A phenylalanine on one of the target's strands lies at the heart of this site, its ring set against the nanobody's CDR2. Nearby are more strands, lined with charged and hydrophobic side chains, and a loop rich in glutamate. The target is a bacterial spore germination immunoglobulin-like domain-containing protein from Brevibacillus, possibly just one domain of it.

Target sequence: MKEDSQQAFRDVKVAESTVTYTVTGKASVFEGTYQYAVKQNGKVVAEGFGTASKGGPEWGTFTQKITIPSSKLTKNQPLTVELFEIDQESGEMKNKMVLPLK

Starting nanobody: QVQLVESGGGLVQAGGSLRLSCAASGYTLSDFQVGWFRQAPGKEREGVAAMFALDGSTLYADSVKGRFTISRDKGKNTVYLQMDSLKPEDTATYYCAAMDIDDDDKEYRHWGQGTQVTVSS

Every structure and every change in binding described here comes from computation, with nothing measured at the bench. Residues are numbered sequentially along each chain, without an antibody numbering scheme. All mutations are in the binder, and each variant is built on and compared with the best design so far, the incumbent.

At the start, CDR2 covers the target's strand from Val44 to that phenylalanine, Phe49. CDR3 reaches the target's Lys39, Lys43, Glu82, Phe84 and Ile86, while the framework meets its loop around Gln88.

What does Ser57→Lys do in CDR2?

Prediction: The variant ranks better and becomes the incumbent. Serine had no lasting contact, whereas lysine just reaches the target's Tyr36, Glu47 and Gly48. A long, positive side chain may suit the neighborhood of that glutamate, though the contact is light.

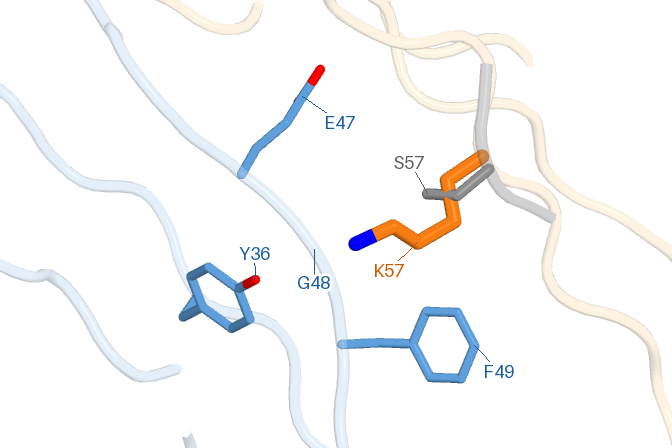
Ser57→Lys near the target's Tyr36, Glu47, Gly48 and Phe49, with the old side chain gray, the new one orange and target residues blue. Each close-up shows one of several predicted models, with close polar atoms joined by dashes; the discussion ignores those that don't recur across predictions.

How does Lys106→Arg + Tyr108→Val fare in CDR3?

Prediction: It ranks far worse, and no reliable binding pose emerges. Lys106 formed a salt bridge with the target's Glu82 and lay against Phe84 and Met93, while Tyr108 covered the target's Ile86 and Gly91. Arginine keeps the charge in a different shape and valine has much less reach, so either could be responsible.

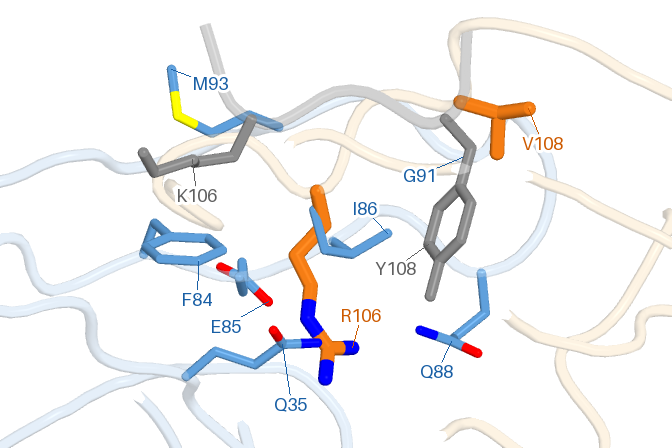
Lys106→Arg + Tyr108→Val laid onto the earlier pose, near the target's Phe84, Ile86, Gly91 and Met93.

What happens with Asp55→Arg + Asp105→Ile?

Prediction: The calculation disfavors the pair. In CDR2, Asp55 grazed the target's Glu47, and arginine finds no stable partner despite its complementary charge. In CDR3, isoleucine only brushes the target's Met93, as aspartate did. These faint contacts do not explain the loss.

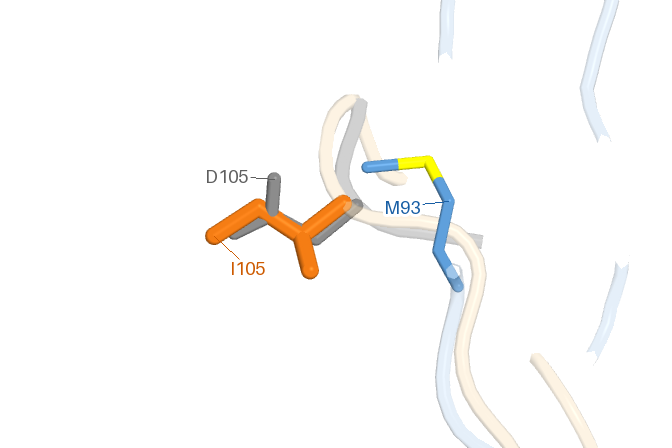
Asp105→Ile beside the target's Met93.

And Asp104→Gln + Tyr108→His, both in CDR3?

Prediction: This variant ranks far worse and cannot be placed with confidence. Asp104 paired with the target's Lys39, a salt bridge that neutral glutamine cannot form. Histidine also offers the target's Ile86 a smaller, more polar ring, and the two effects cannot be separated.

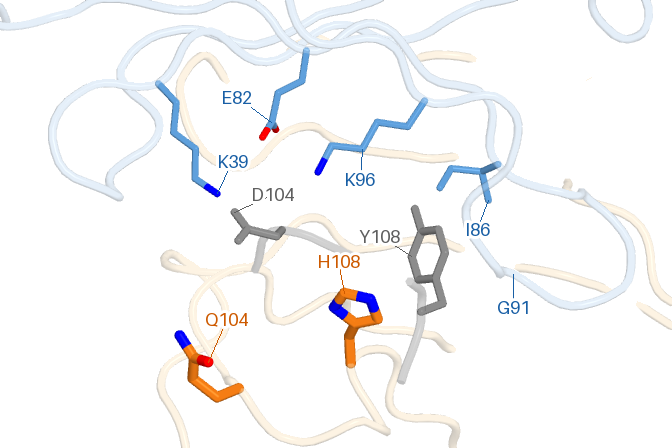
Asp104→Gln + Tyr108→His laid onto the earlier pose, near the target's Lys39, Glu82, Ile86, Gly91 and Lys96.

Where does Leu54→Val + Asp103→Thr rank?

Prediction: Far worse than the incumbent, with an uncertain pose. Leu54 in CDR2 lay along the target's Val44 through Glu47, whereas Asp103 in CDR3 hardly met the target's Lys39. Valine may be too short for that stretch, although threonine could also disturb CDR3.

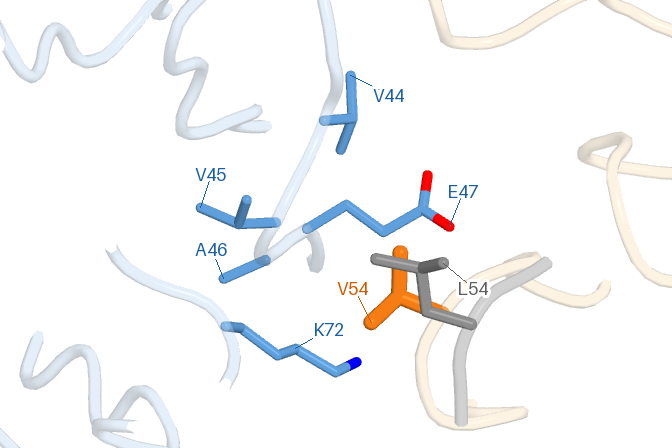
Leu54→Val beside the target's Val44, Val45, Ala46 and Glu47.

What comes of Phe52→Thr + Arg109→Lys?

Prediction: The pair is favored, and both mutations are carried forward. In CDR2, threonine gives up the ring's contacts with the target's Gln35 and Gly48 but keeps Glu47 and Phe49. The binder's Ala50 now meets that Phe49, and its Lys57 hydrogen-bonds to the target's Tyr36, so a smaller residue may let CDR2 settle closer. Position 109 in CDR3 has no lasting contact either way, but its contribution is not isolated.

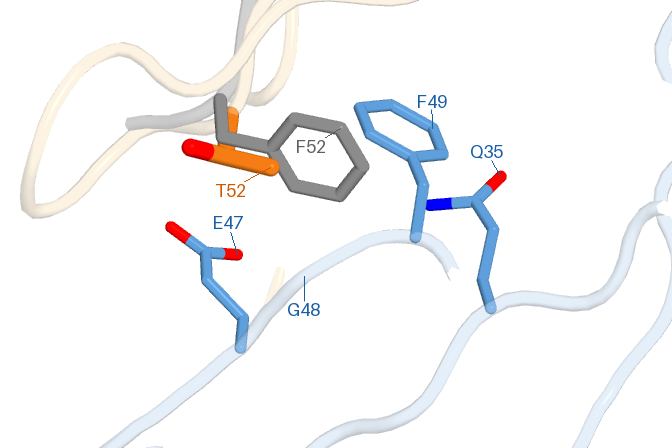
Phe52→Thr beside the target's Gln35, Glu47, Gly48 and Phe49.

How does CDR3 take Asp104→Tyr + Tyr108→Leu?

Prediction: The result ranks far worse, without a dependable pose. Tyrosine at 104 removes the charge that paired with the target's Lys39 and adds bulk. Leucine at 108 stays hydrophobic but lacks the flat ring that lay over the target's Ile86 and Gly91. Either change could matter.

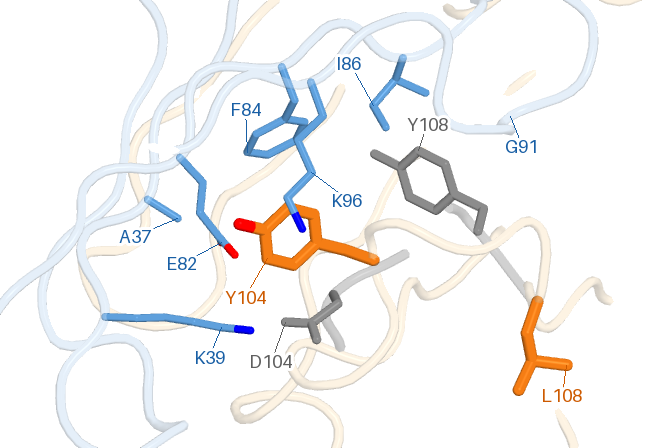
Asp104→Tyr + Tyr108→Leu laid onto the earlier pose, near the target's Lys39, Phe84, Ile86 and Gly91.

What about Asp102→Asn + Glu107→Gly in the same loop?

Prediction: This ranks better and takes over as the incumbent. Asparagine keeps the hydrogen bonds to the target's Lys39 and Val44 but loses the salt bridge to Lys43, which the binder's Asp31 picks up. Glycine removes a negative charge that sat against the target's Glu92, plausibly relieving repulsion. The binder's Gln33 and Met99 also gain contact with the target's Phe49 and Phe84, respectively.

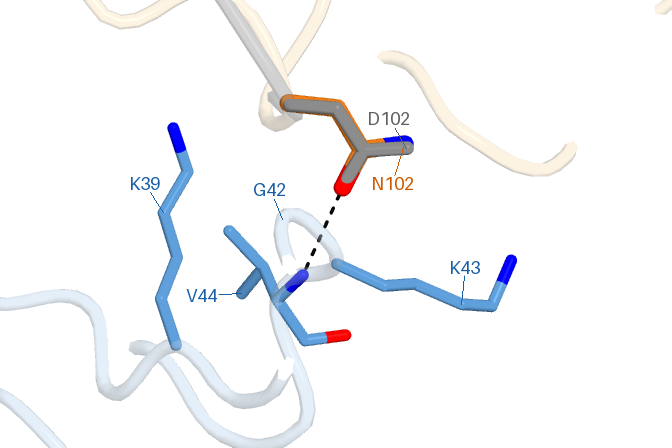
Asp102→Asn among the target's Lys39, Gly42, Lys43 and Val44.

What is the effect of Thr52→Phe + Gly107→Tyr?

Prediction: The calculation strongly disfavors it. Phenylalanine regains the target's Gln35 and Gly48, and tyrosine leans on its Glu92, but the binder's Gln33 and Ala50 lose the target's Phe49. Bulk at one or both positions may keep neighboring residues from closing in.

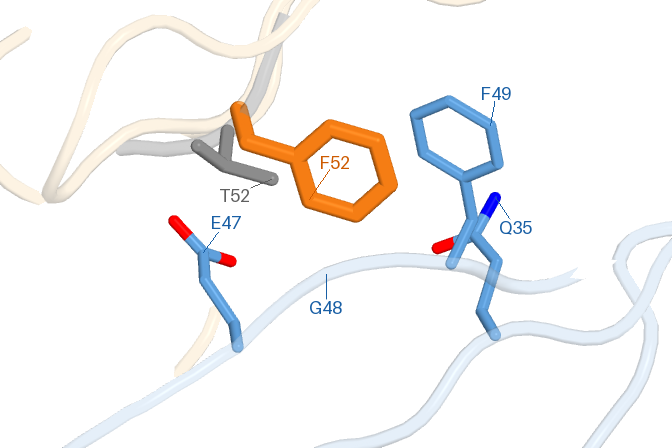
Thr52→Phe beside the target's Gln35, Glu47, Gly48 and Phe49.

How does Gly107→Val + Tyr108→Gly compare?

Prediction: It ranks far worse. Valine rests on the target's Glu92, while glycine at 108 loses both the contact with the target's Ile86 and the backbone hydrogen bond to its Gly91. Removing the ring is a likely cost, though valine may share the blame.

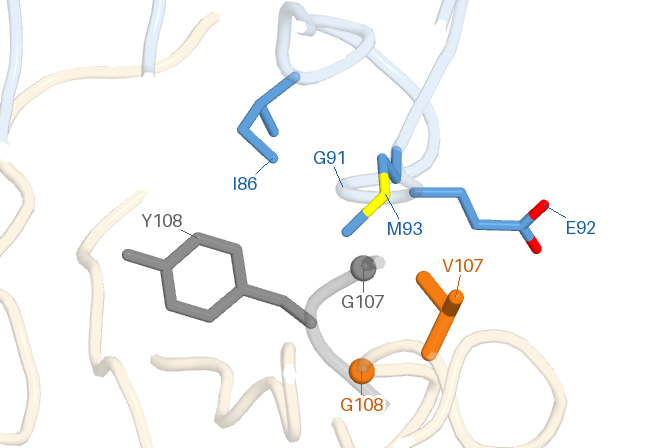
Gly107→Val + Tyr108→Gly near the target's Ile86, Gly91, Glu92 and Met93.

What does Asn102→Phe + Lys106→Leu do?

Prediction: The variant is disfavored. Phenylalanine still touches the target's Lys43 but loses the hydrogen bonds to Lys39 and Val44. Leucine keeps the target's Phe84 and Met93 but loses the Glu82 salt bridge and the backbone bond to Met93. Hydrophobic contact seems a poor trade for these polar links.

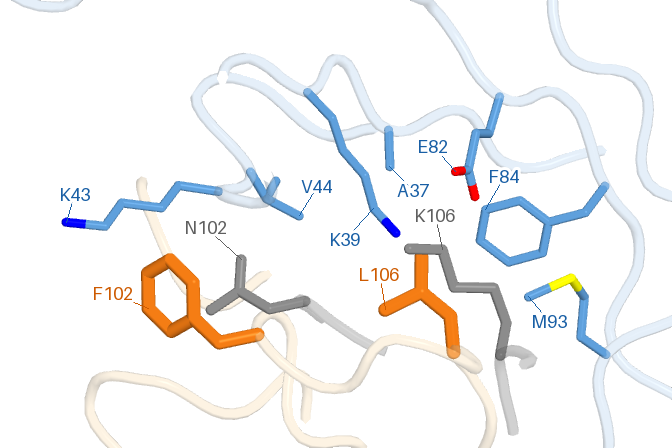
Asn102→Phe + Lys106→Leu near the target's Lys39, Lys43, Glu82, Phe84 and Met93.

And Ile101→Tyr alone, in CDR3?

Prediction: It ranks worse. Tyrosine keeps isoleucine's contacts with the target's Val44 and Glu47 and adds a hydrogen bond to the glutamate. However, the binder's adjacent Asn102 loses its backbone bond to the target's Lys39, suggesting that the ring shifts the loop.

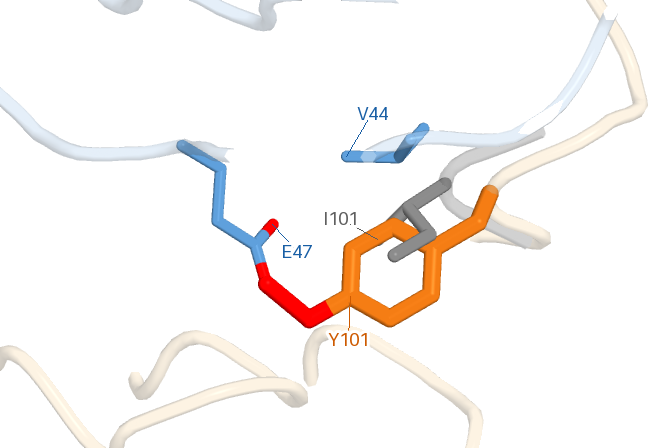
Ile101→Tyr beside the target's Val44 and Glu47.

How does CDR2 respond to Leu59→Tyr?

Prediction: The ranking is about the same, and the incumbent keeps leucine. Both side chains lie against the target's Thr33 and Phe49, so this spot appears to accept either an aliphatic or an aromatic residue.

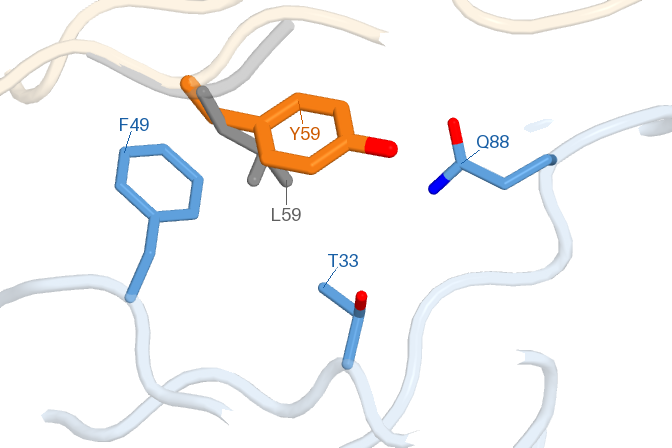
Leu59→Tyr near the target's Thr33, Phe49 and Gln88.

What follows from Met51→Phe + Ile101→Asn?

Prediction: The pair is heavily disfavored and yields no trustworthy pose. Asparagine puts a polar group where isoleucine met the target's Val44. Met51 in CDR2 only skimmed the target's Phe49, but a ring there could upset the nanobody's own packing, so the cause remains open.

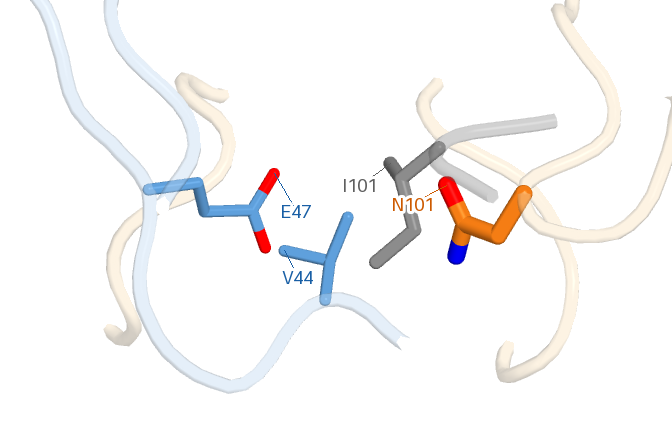
Ile101→Asn laid onto the earlier pose, beside the target's Val44 and Glu47.

Where does Leu54→Ile + Tyr108→Asp land?

Prediction: It ranks far worse. Isoleucine keeps most of leucine's contacts but misses the target's Ala46. Aspartate at 108 no longer holds the target at all, probably the larger loss, since a short acid is ill suited to the target's Ile86 and the acidic loop nearby.

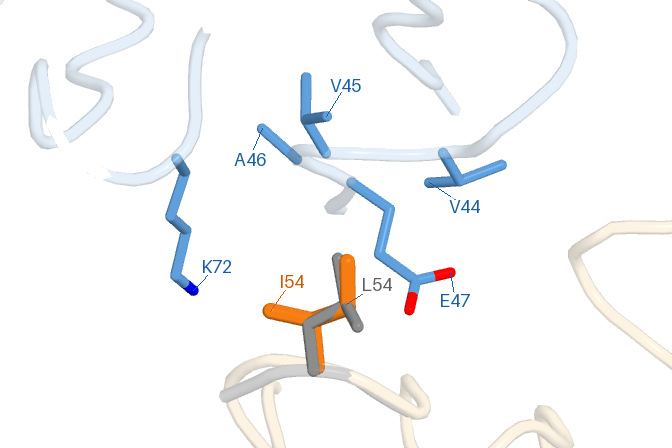
Leu54→Ile beside the target's Val44, Val45, Ala46 and Glu47.

What happens with Asn102→Trp by itself?

Prediction: Tryptophan ranks worse. It lies against the target's Lys43 and Val44 but gives up the hydrogen bonds to Lys39 and Val44, as phenylalanine did. This position appears to need a small polar side chain more than extra surface.

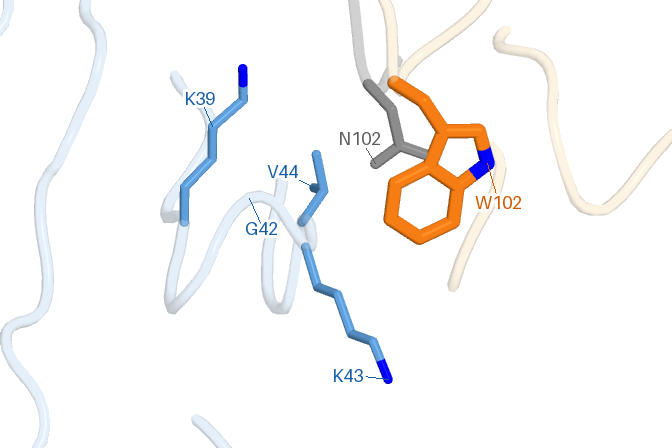
Asn102→Trp among the target's Lys39, Gly42, Lys43 and Val44.

How does Thr52→Phe + Gly107→Glu fare?

Prediction: Restoring these starting residues is strongly disfavored. Glutamate again sits beside the like-charged Glu92 of the target, and the binder's Gln33 and Ala50 again lose the target's Phe49. Uncharged tyrosine at 107 also ranked far worse alongside Phe52, so repulsion is unlikely to be the whole explanation.

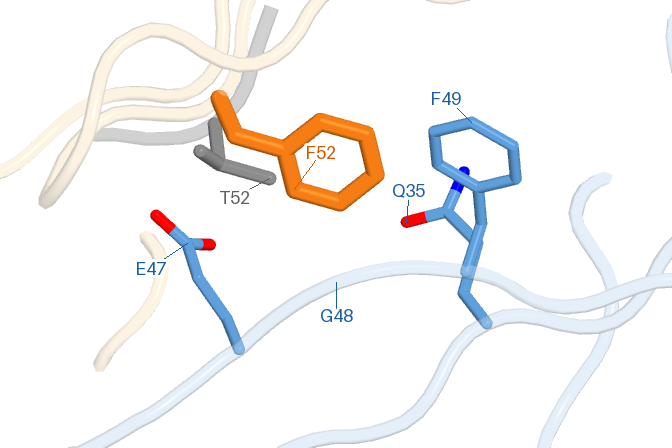
Thr52→Phe next to the target's Gln35, Glu47, Gly48 and Phe49.

What about Thr58→Trp + Tyr108→Leu?

Prediction: This ranks far worse. Tryptophan in CDR2 only grazes the target's Phe49, like threonine, and leucine keeps tyrosine's contacts with the target's Ile86 and Gly91. The framework's Phe37 loses the target's Gly91, and its Gly47 loses a backbone pairing with the target's Gln88. That hints at a shifted fit, but the contacts do not show which mutation causes it.

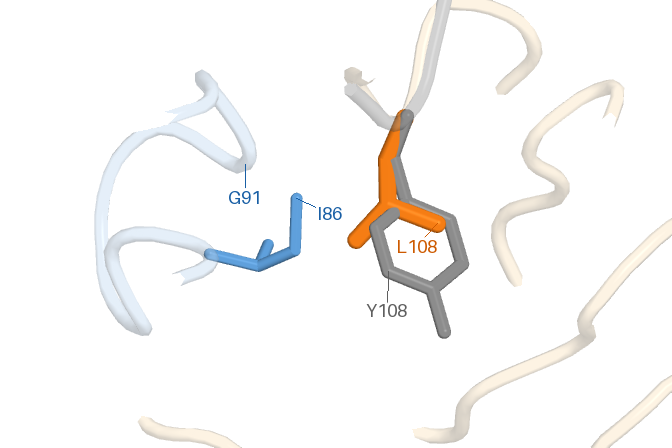
Tyr108→Leu beside the target's Ile86 and Gly91.

What does Asn102→Asp do?

Prediction: The ranking hardly moves, and asparagine stays. Aspartate keeps the hydrogen bonds and takes the salt bridge with the target's Lys43 back from the binder's Asp31. Charge seems optional here, which suggests that Glu107→Gly supplied the gain when positions 102 and 107 first changed together.

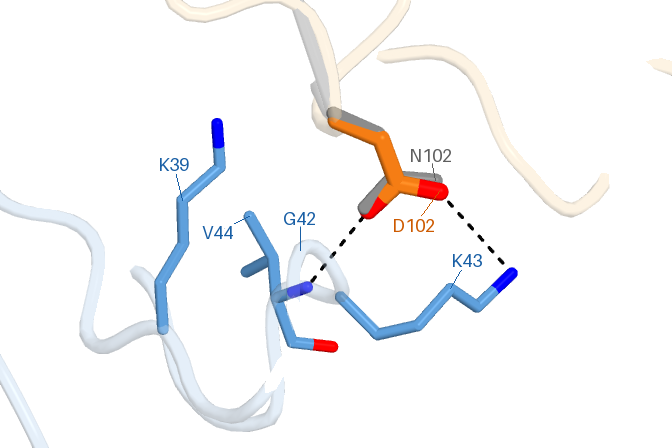
Asn102→Asp among the target's Lys39, Gly42, Lys43 and Val44.

The best design overall carries Phe52→Thr + Ser57→Lys + Asp102→Asn + Glu107→Gly + Arg109→Lys. It ranks far better than the start, and its interface is predicted with confidence.

Final nanobody: QVQLVESGGGLVQAGGSLRLSCAASGYTLSDFQVGWFRQAPGKEREGVAAMTALDGKTLYADSVKGRFTISRDKGKNTVYLQMDSLKPEDTATYYCAAMDINDDDKGYKHWGQGTQVTVSS

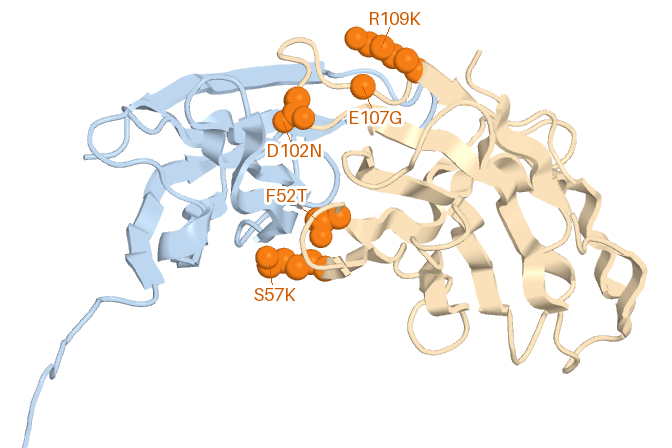
The final complex, with the target pale blue, the binder pale orange and side chains that differ from the start as orange spheres.

So what does this target want from a binder? In CDR2, the predictions favor leucine at 54 along the target's Val44 to Glu47, lysine at 57 near its Glu47, and leucine or tyrosine at 59 on its Phe49. Threonine at 52 appears to leave room for other residues to reach that ring.

In CDR3, they favor isoleucine at 101, a small hydrogen-bonding asparagine or aspartate at 102, and glycine at 107 beside the target's Glu92. They also support keeping Asp104 and Lys106, which pair with the target's Lys39 and Glu82, and Tyr108 over its Ile86 and Gly91. Every variant lacking that tyrosine ranks far worse, although positions 54, 104, 106 and 108 change only alongside another mutation.

The calculation argues against aromatic rings at 101 or 102, against combining phenylalanine at 52 with a large residue at 107, and against giving up CDR3's hydrogen bonds for hydrophobic bulk.